# Editing a helical minibinder against an IclR-family regulator

Our target was an IclR-family transcriptional regulator from the Burkholderia cepacia complex, possibly just one domain of it: MSPTRDAEAEIVALAAATDMSVAAATLGPLGPTVIRLEESARPQHVSLQVGTVMSLVNTAIGRIFAAGMSDDVLAGLLADEPVRLAGGATQVDDAFRARLATIRTDELDFAFDAPVPGIGTIAAPVFDHTGSIRLVIAIIGSSRGFPRGPDSALAHTLLAATRRLSWRFGWIGE

Our starting binder had 79 residues: MSRRREEYSRLRSRLIREMVEFLERVREAVARGATPEDLEKIIDEFEEFLEKSPLNPPVEKYVRLFRLFVEDQYRRAQQ

Co-folded model of the target and the binder:
């Protein structure tokens, strides 16, 4: 029962429809881990590959996983996360908690020009039958011209795909 | 050099996929009503798997994190 295998058709279709790279990540013992990458025909300067462990704080993929974690799992992962921060901040603070609360409501997060300048990312969770996050799917491209806001066609396309996958994994959140 | 990078990358990708599959085994076991003893057996298998890995991962650290996930999944099933 590989989550990558179950999501393969949606990942390929998203990359084709958006002409952008699409990544799928799952929670591994080291934190959010890329398990599938479909690269666009228009390569970007992104050093991402299967096995990349995503920062829980600094990436959209990571923050979506963080929003779905229990406090003890999150604390455990953050204690061991190698964190590079502008300005040196590494801890869960009120701004980070507020962002996670927004993600829990929107089921969506973005990253622009950070942590990688020039890169835009939108990410959304896929839920399983327990309501836990099984995967996070991200669309990655150039931040210049990257569609913004939760009402964009790109956001709509991603959320439709993640909803279809969630139903496939037995999620019944109506 | 490319061949060695490809082999390392392949081994690393396999290690990560197997670790993810262990988490899937926990999810499936909990869904079928696994006892704490059943889950401890999966944790033992995970540790043994890491000890045999040619990449020599940090076994104690990874087992500690894995145990946190197992405990979290078990707690969610009790609610």
């Amino acid at each position: 029962m590989s989550p990558t295998r179950d999501a393969e058709a949606e990942i390929v279709a998203l990359a084709a429809a958006t002409d952008m790279s699409v990544a799928a990540a799952t929670l591994g013992p080291l934190g959010p881990t890329v398990i599938r990458l479909e690269e666009s025909a228009r390569p970007q300067h992104v050093s991402l590959q299967v096995g990349t462990v995503m920062s829980l704080v600094n990436t959209a993929i990571g923050r979506i996983f963080a929003a779905g974690m229990s406090d003890d799992v999150l604390a455990g992962l953050l204690a061991d996360e190698p964190v590079r921060l502008a300005g040196g901040a590494t801890q869960v603070d009120d701004a980070f908690r507020a962002r996670l609360a927004t993600i829990r409501t929107d089921e969506l997060d973005f990253a622009f020009d950070a942590p990688v300048p020039g890169i835009g990312t939108i990410a959304a969770p896929v839920f399983d039958h327990t309501g836990s996050i099984r995967l996070v799917i991200a669309i990655i491209g150039s931040s210049r011209g990257f569609p913004r806001g939760p009402d964009s066609a790109l956001a709509h396309t991603l959320l439709a795909a993640t909803r279809r996958l969630s139903w496939r994994f037995g999620w019944i959140g109506e | 050099m490319s061949r060695r990078r490809e082999e390392y990358s392949r081994l690393r990708s396999r290690l990560i996929r197997e670790m993810v599959e262990f988490l899937e085994r926990v999810r499936e076991a909990v869904a079928r009503g696994a006892t704490p003893e059943d889950l401890e057996k999966i944790i033992d298998e995970f540790e043994e798997f890491l000890e045999k890995s040619p990449l020599n991962p940090p076994v104690e650290k990874y087992v500690r994190l894995f145990r946190l996930f197992v405990e979290d999944q078990y707690r969610r099933a009790q609610q």

Let's look first at the site. On the target, a strand carrying T26 and L27 led into a loop of G28, P29 and L30. Nearby, a target helix presented greasy V73 and L77 between acidic D72 and D80, while R134 offered a positive charge from another strand. The binder approached mainly with helices 1 and 3, and helix 2 contributed F46.

Every structure and outcome here is a structural model's prediction, plausible but unchecked by experiment. Edits always name binder residues, and each mutant was compared with the best design up to then, the current lead.

## 1. E24Q and F69A

We began with binder E24, in helix 1, which formed a salt bridge with target R134 and rested against target P3. Binder F69, in helix 3, lay against target L27. Changing both was predicted to be harmless, and the starting design remained the lead.

The glutamine only grazed R134 and the alanine made no lasting contact, but binder F66 now met target P29. That new contact may have offset the losses.

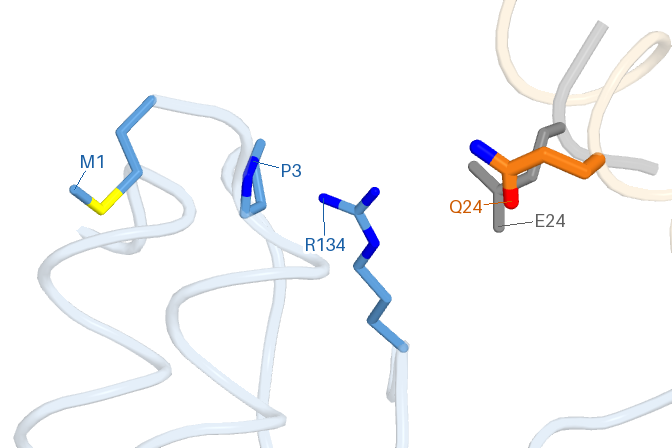
E24Q beside target M1, P3 and R134, with the old side chain in gray, the new one in orange and target residues in blue. The close-ups each come from a single predicted structure, whose polar contacts are dashed; the text goes by what most predictions agree on, which may be fewer bonds.

## 2. M19I and R75K

Binder M19, in helix 1, leaned on target P29, and binder R75, in helix 3, paired with target D72. The mutant was predicted to be harmful, so we kept the lead.

The model could not place it confidently. Since lysine keeps the positive charge, one guess is that branched isoleucine fitted the proline less well than flexible methionine.

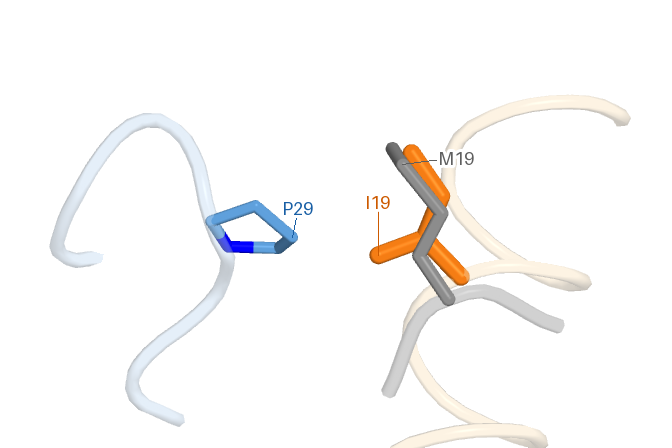
M19I beside target P29.

## 3. R64M and L65I

These were neighbors in helix 3. Binder R64 made a salt bridge to target D80, and binder L65 nestled among target P29, L30 and L77. Together the edits were predicted to be harmful.

No reliable pose emerged. Methionine cannot pair with an acid, and isoleucine branches closer to the backbone than leucine, so either charge or shape could have been responsible.

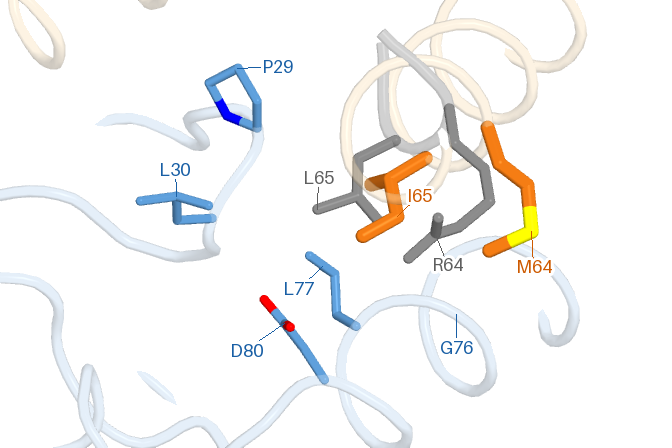
L65I and R64M with target P29, L30, G76, L77 and D80.

## 4. E21D and R75N

Binder E21, in helix 1, just brushed target M1 and S2, while binder R75 had its salt bridge to target D72. This pair was predicted to be harmless, leaving the lead unchanged.

Neither new residue held a contact, though binder E28 gained a hydrogen bond to the backbone of target M1. The R75 bridge therefore looked dispensable, which shifted suspicion in mutant 2 toward M19I.

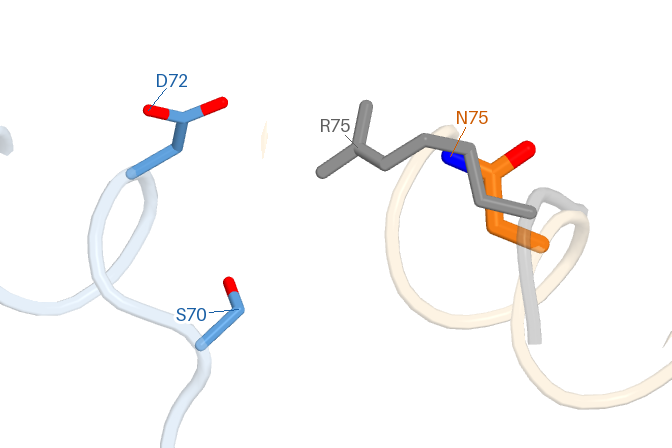
R75N near target S70 and D72.

## 5. Y62L and R64A

In helix 3, binder Y62 lay on target L30, and binder R64 reached for target D80. Replacing them was predicted to be harmful.

The binder's position became uncertain. Both mutants lacking R64 had now fared poorly, suggesting that its charge mattered, but each carried another interface edit. Here, leucine may also have covered L30 less well than an aromatic ring.

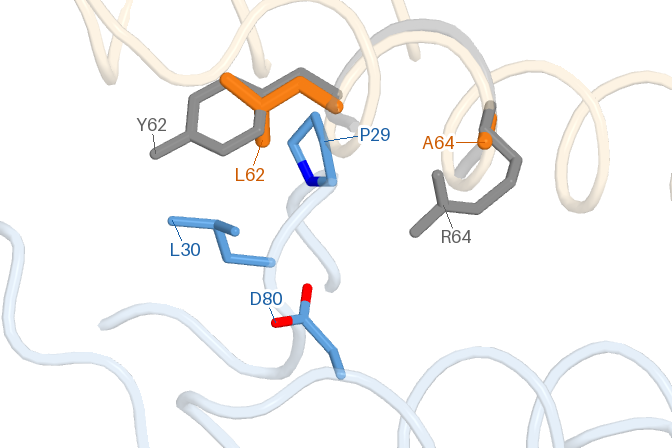
Y62L and R64A with target P29, L30 and D80.

## 6. R14K and E47K

Neither binder R14, in helix 1, nor binder E47, in helix 2, had a steady hold on the target. The two lysines were predicted to be helpful, and this mutant became the current lead.

They made no steady contacts either, so the interface offered no explanation. The more positive overall charge, or an effect on the binder's own fold, may have contributed.

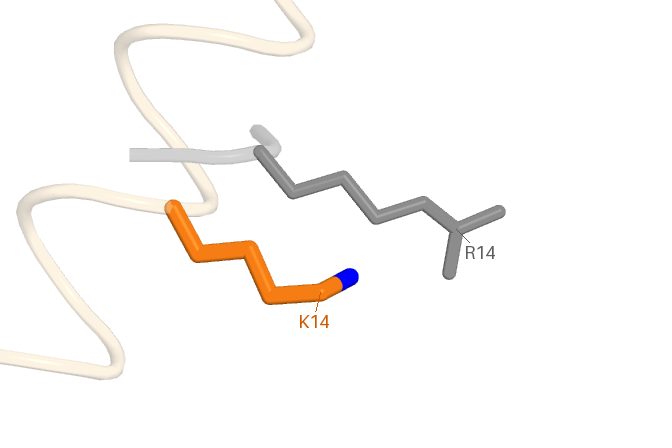
R14K, with no target residue close enough to be drawn.

## 7. S13N and L68F

Binder S13, in helix 1, skimmed target V50. Binder L68, in helix 3, lightly touched target D72, V73 and G76. The outcome was predicted to be very harmful.

We got no trustworthy pose. Perhaps phenylalanine was too bulky to sit against the target helix, although asparagine, a poor helix former, could also have hurt.

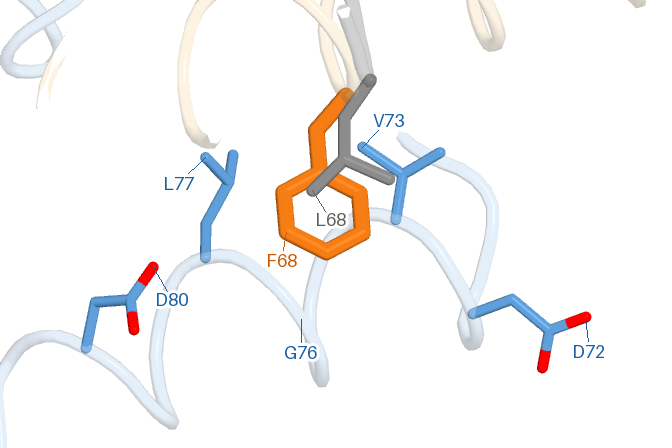
L68F facing target D72, V73, G76, L77 and D80.

## 8. E24K and D72E

Binder E24 still met target P3 and R134. The binder's own D72, in helix 3, hydrogen-bonded to target S70 and touched target V73. These edits were predicted to be strongly harmful.

The model found no convincing arrangement. Lysine would put a positive charge beside R134, turning attraction into repulsion, and the longer glutamate might overshoot S70.

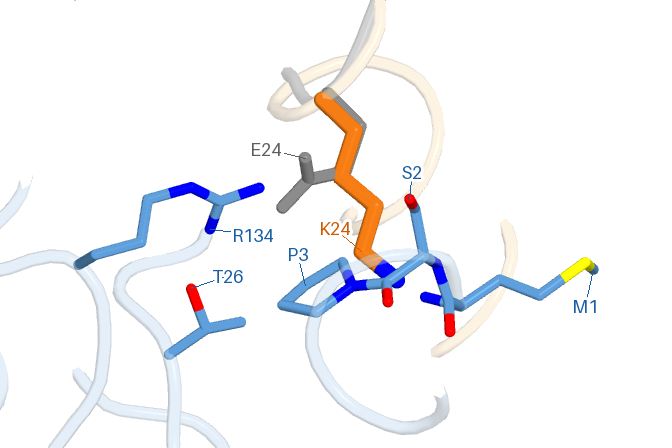
E24K, laid onto the earlier design's pose, with target M1, S2, P3, T26 and R134.

## 9. L23E and K61L

Binder L23, in helix 1, sat against target G28, and binder K61, in helix 3, lay alongside target D80. Here the change was predicted to be severely harmful.

Docking was again uncertain. Glycine has no side chain, so L23 lay close to the loop's backbone, where burying a charge would probably be costly. K61L also removed a positive charge near an acid.

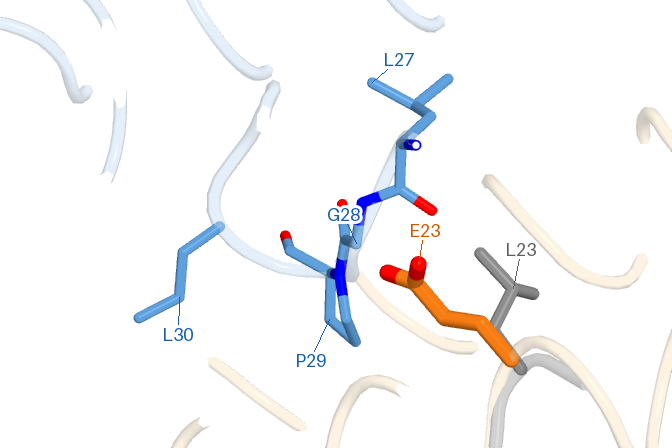
L23E, laid onto the earlier design's pose, with target L27, G28, P29 and L30.

## 10. E24K and Y62F

We returned to binder E24, the partner of target R134 and P3, and to binder Y62, which covered target L30. The combination was predicted to be very harmful.

It had no dependable pose. Y62F removed only a hydroxyl, and E24K had now featured in two large setbacks, so charge reversal seemed the likelier cause, though it was never tested alone.

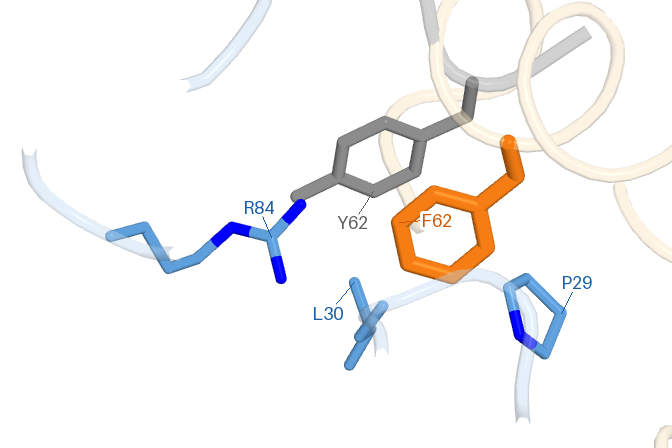
Y62F near target P29, L30 and R84.

## 11. L23K and E24Q

These adjacent helix 1 positions faced different partners: binder L23 touched target G28, and binder E24 touched target P3 and R134. Editing both was predicted to be highly harmful.

The model could not settle on a placement. E24Q had been tolerated in mutant 1, albeit in another background, which pointed toward L23K. A charge of either sign seemed unwelcome against this loop.

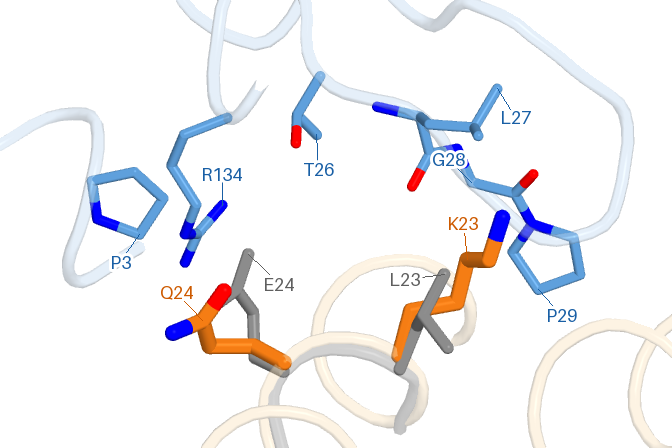
L23K and E24Q, laid onto the earlier design's pose, with target P3, T26, L27, G28, P29 and R134.

## 12. R12H and R27K

Both were in helix 1. Binder R12 made glancing contact with target G51, and binder R27 lay against target R134 despite their like charges. This mutant was predicted to be very harmful.

Its pose was unresolved, and the contacts did not clearly say why. Arginines can stack their flat ends together, which lysine cannot imitate, but the histidine might equally have been responsible.

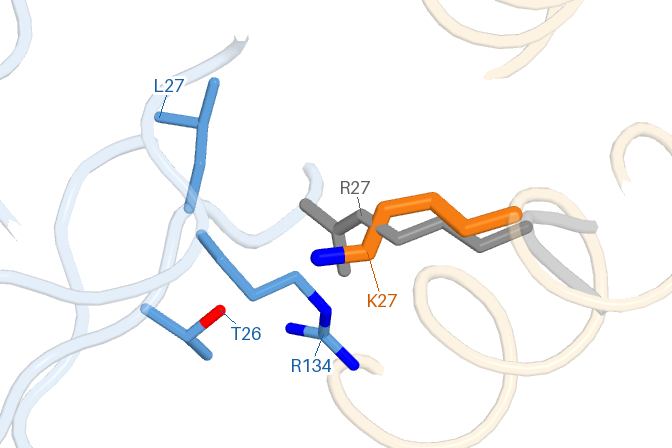
R27K, laid onto the earlier design's pose, with target T26, L27 and R134.

## 13. R12E and D72L

Binder R12 was only just in reach of target G51, while binder D72 bonded to target S70 and rested on target V73. The swap was predicted to be severely harmful.

No clear complex formed in the model. Leucine cannot make that side-chain hydrogen bond, and glutamate had also fared poorly here, so a short polar residue may fit best. The effect of R12E could not be separated out.

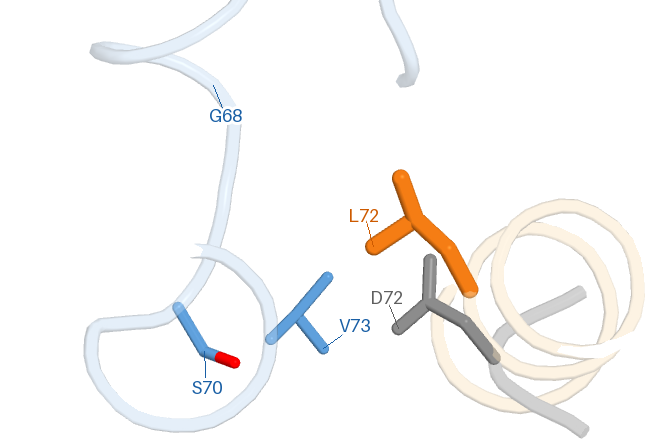
D72L with target G68, S70 and V73.

## 14. R12V and F69I

Binder R12 grazed target G51. In the current lead, binder F69 spread across target L27, G28, P29, V73 and L77. These edits were predicted to be very helpful, and the mutant took over as lead.

The valine had no steady contact, the isoleucine kept L27 and P29, and binder I16 gained target V53. A smaller hydrophobe at 69 may have let the helices seat better, consistent with alanine being tolerated there. Still, neither edit could claim the credit alone.

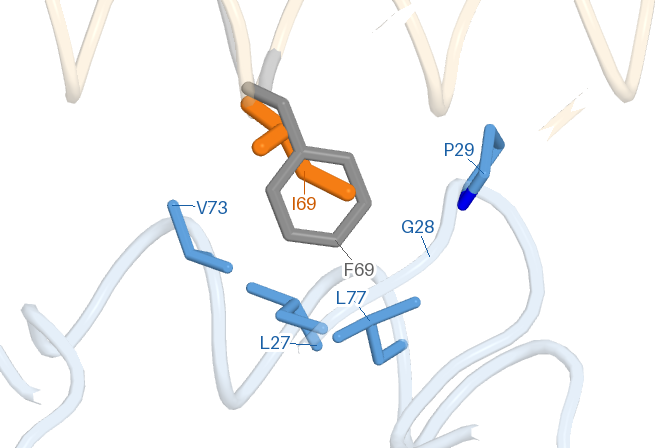
F69I among target L27, G28, P29, V73 and L77.

## 15. E24D and L65I

In the current lead, binder E24 engaged target P3 and R134, and binder L65 rested on target L77. These conservative edits were predicted to be strongly harmful.

The aspartate kept the salt bridge but lost P3. The isoleucine touched P29 and L77, and binder K61 gained a salt bridge to target D80, while binder I69 lost P29. The contacts hardly explained so large a drop. L65I, also present in mutant 3, may have disturbed the packing around P29.

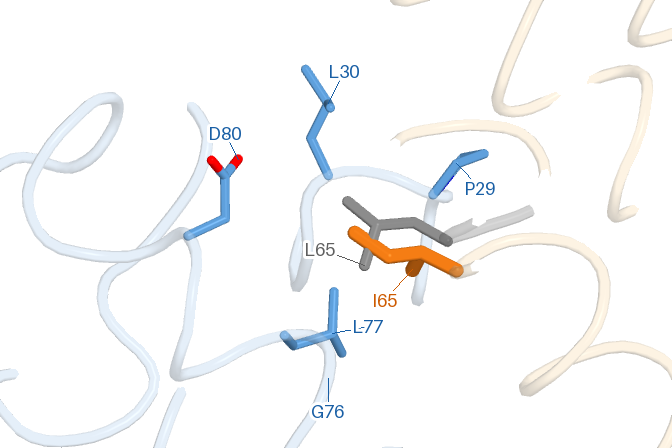
L65I with target P29, L30, G76, L77 and D80.

## 16. E24L and L68G

Binder E24 met target P3 and R134 as before, and binder L68 now sat against target D72 and V73. The pair was predicted to be very harmful.

The model lost confidence in the placement. Leucine offered R134 no polar partner, while glycine removed a packing side chain and probably loosened helix 3.

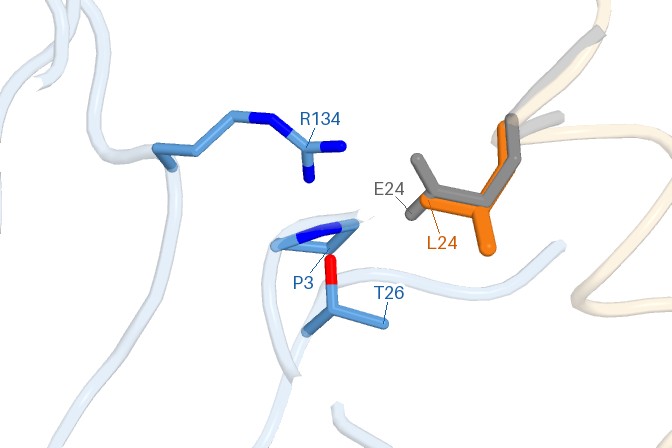
E24L, laid onto the earlier design's pose, with target P3, T26 and R134.

## The resulting design

Mutant 14 was the best overall, carrying R14K and E47K along with R12V and F69I: MSRRREEYSRLVSKLIREMVEFLERVREAVARGATPEDLEKIIDEFKEFLEKSPLNPPVEKYVRLFRLIVEDQYRRAQQ

It was predicted to be far better than the start, with a confidently modelled interface.

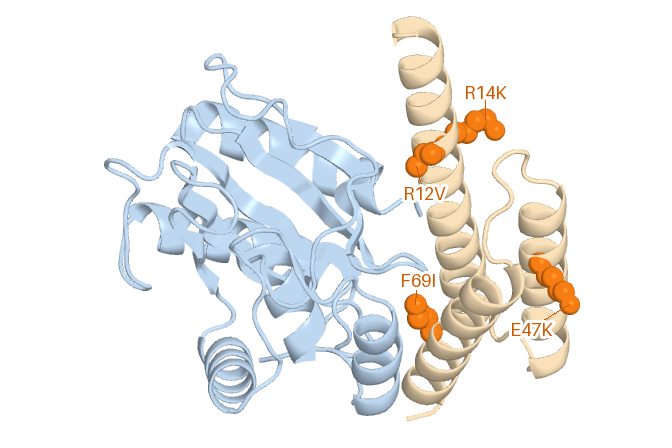
The final complex, with the target in pale blue, the binder in pale orange and side chains that differ from the start as orange spheres.

## What this target wants

Because edits came in pairs, these preferences are inferences. The predictions favored a hydrophobic cradle around target L27 through L30, built from binder M19, L23, F46, Y62, F66 and I69. Binder L65 and L68 covered target L77 and V73, with leucine preferred at both, and binder I16 met target G51 and V53.

Around that core, they favored a short hydrogen-bonding side chain at binder 72 for target S70, and glutamate at binder 24 for target R134, although glutamine was once tolerated. Binder R76 added hydrogen bonds to target G68 and S132. Binder R27, K61 and R64 looked worth keeping, while R75 seemed replaceable.

On the binder, the predictions argued against a charge at 23, lysine at 24, isoleucine at 19 or 65, and either a large ring or glycine at 68. Above all, they favored a snug fit against the target's P29 loop over simply adding contacts.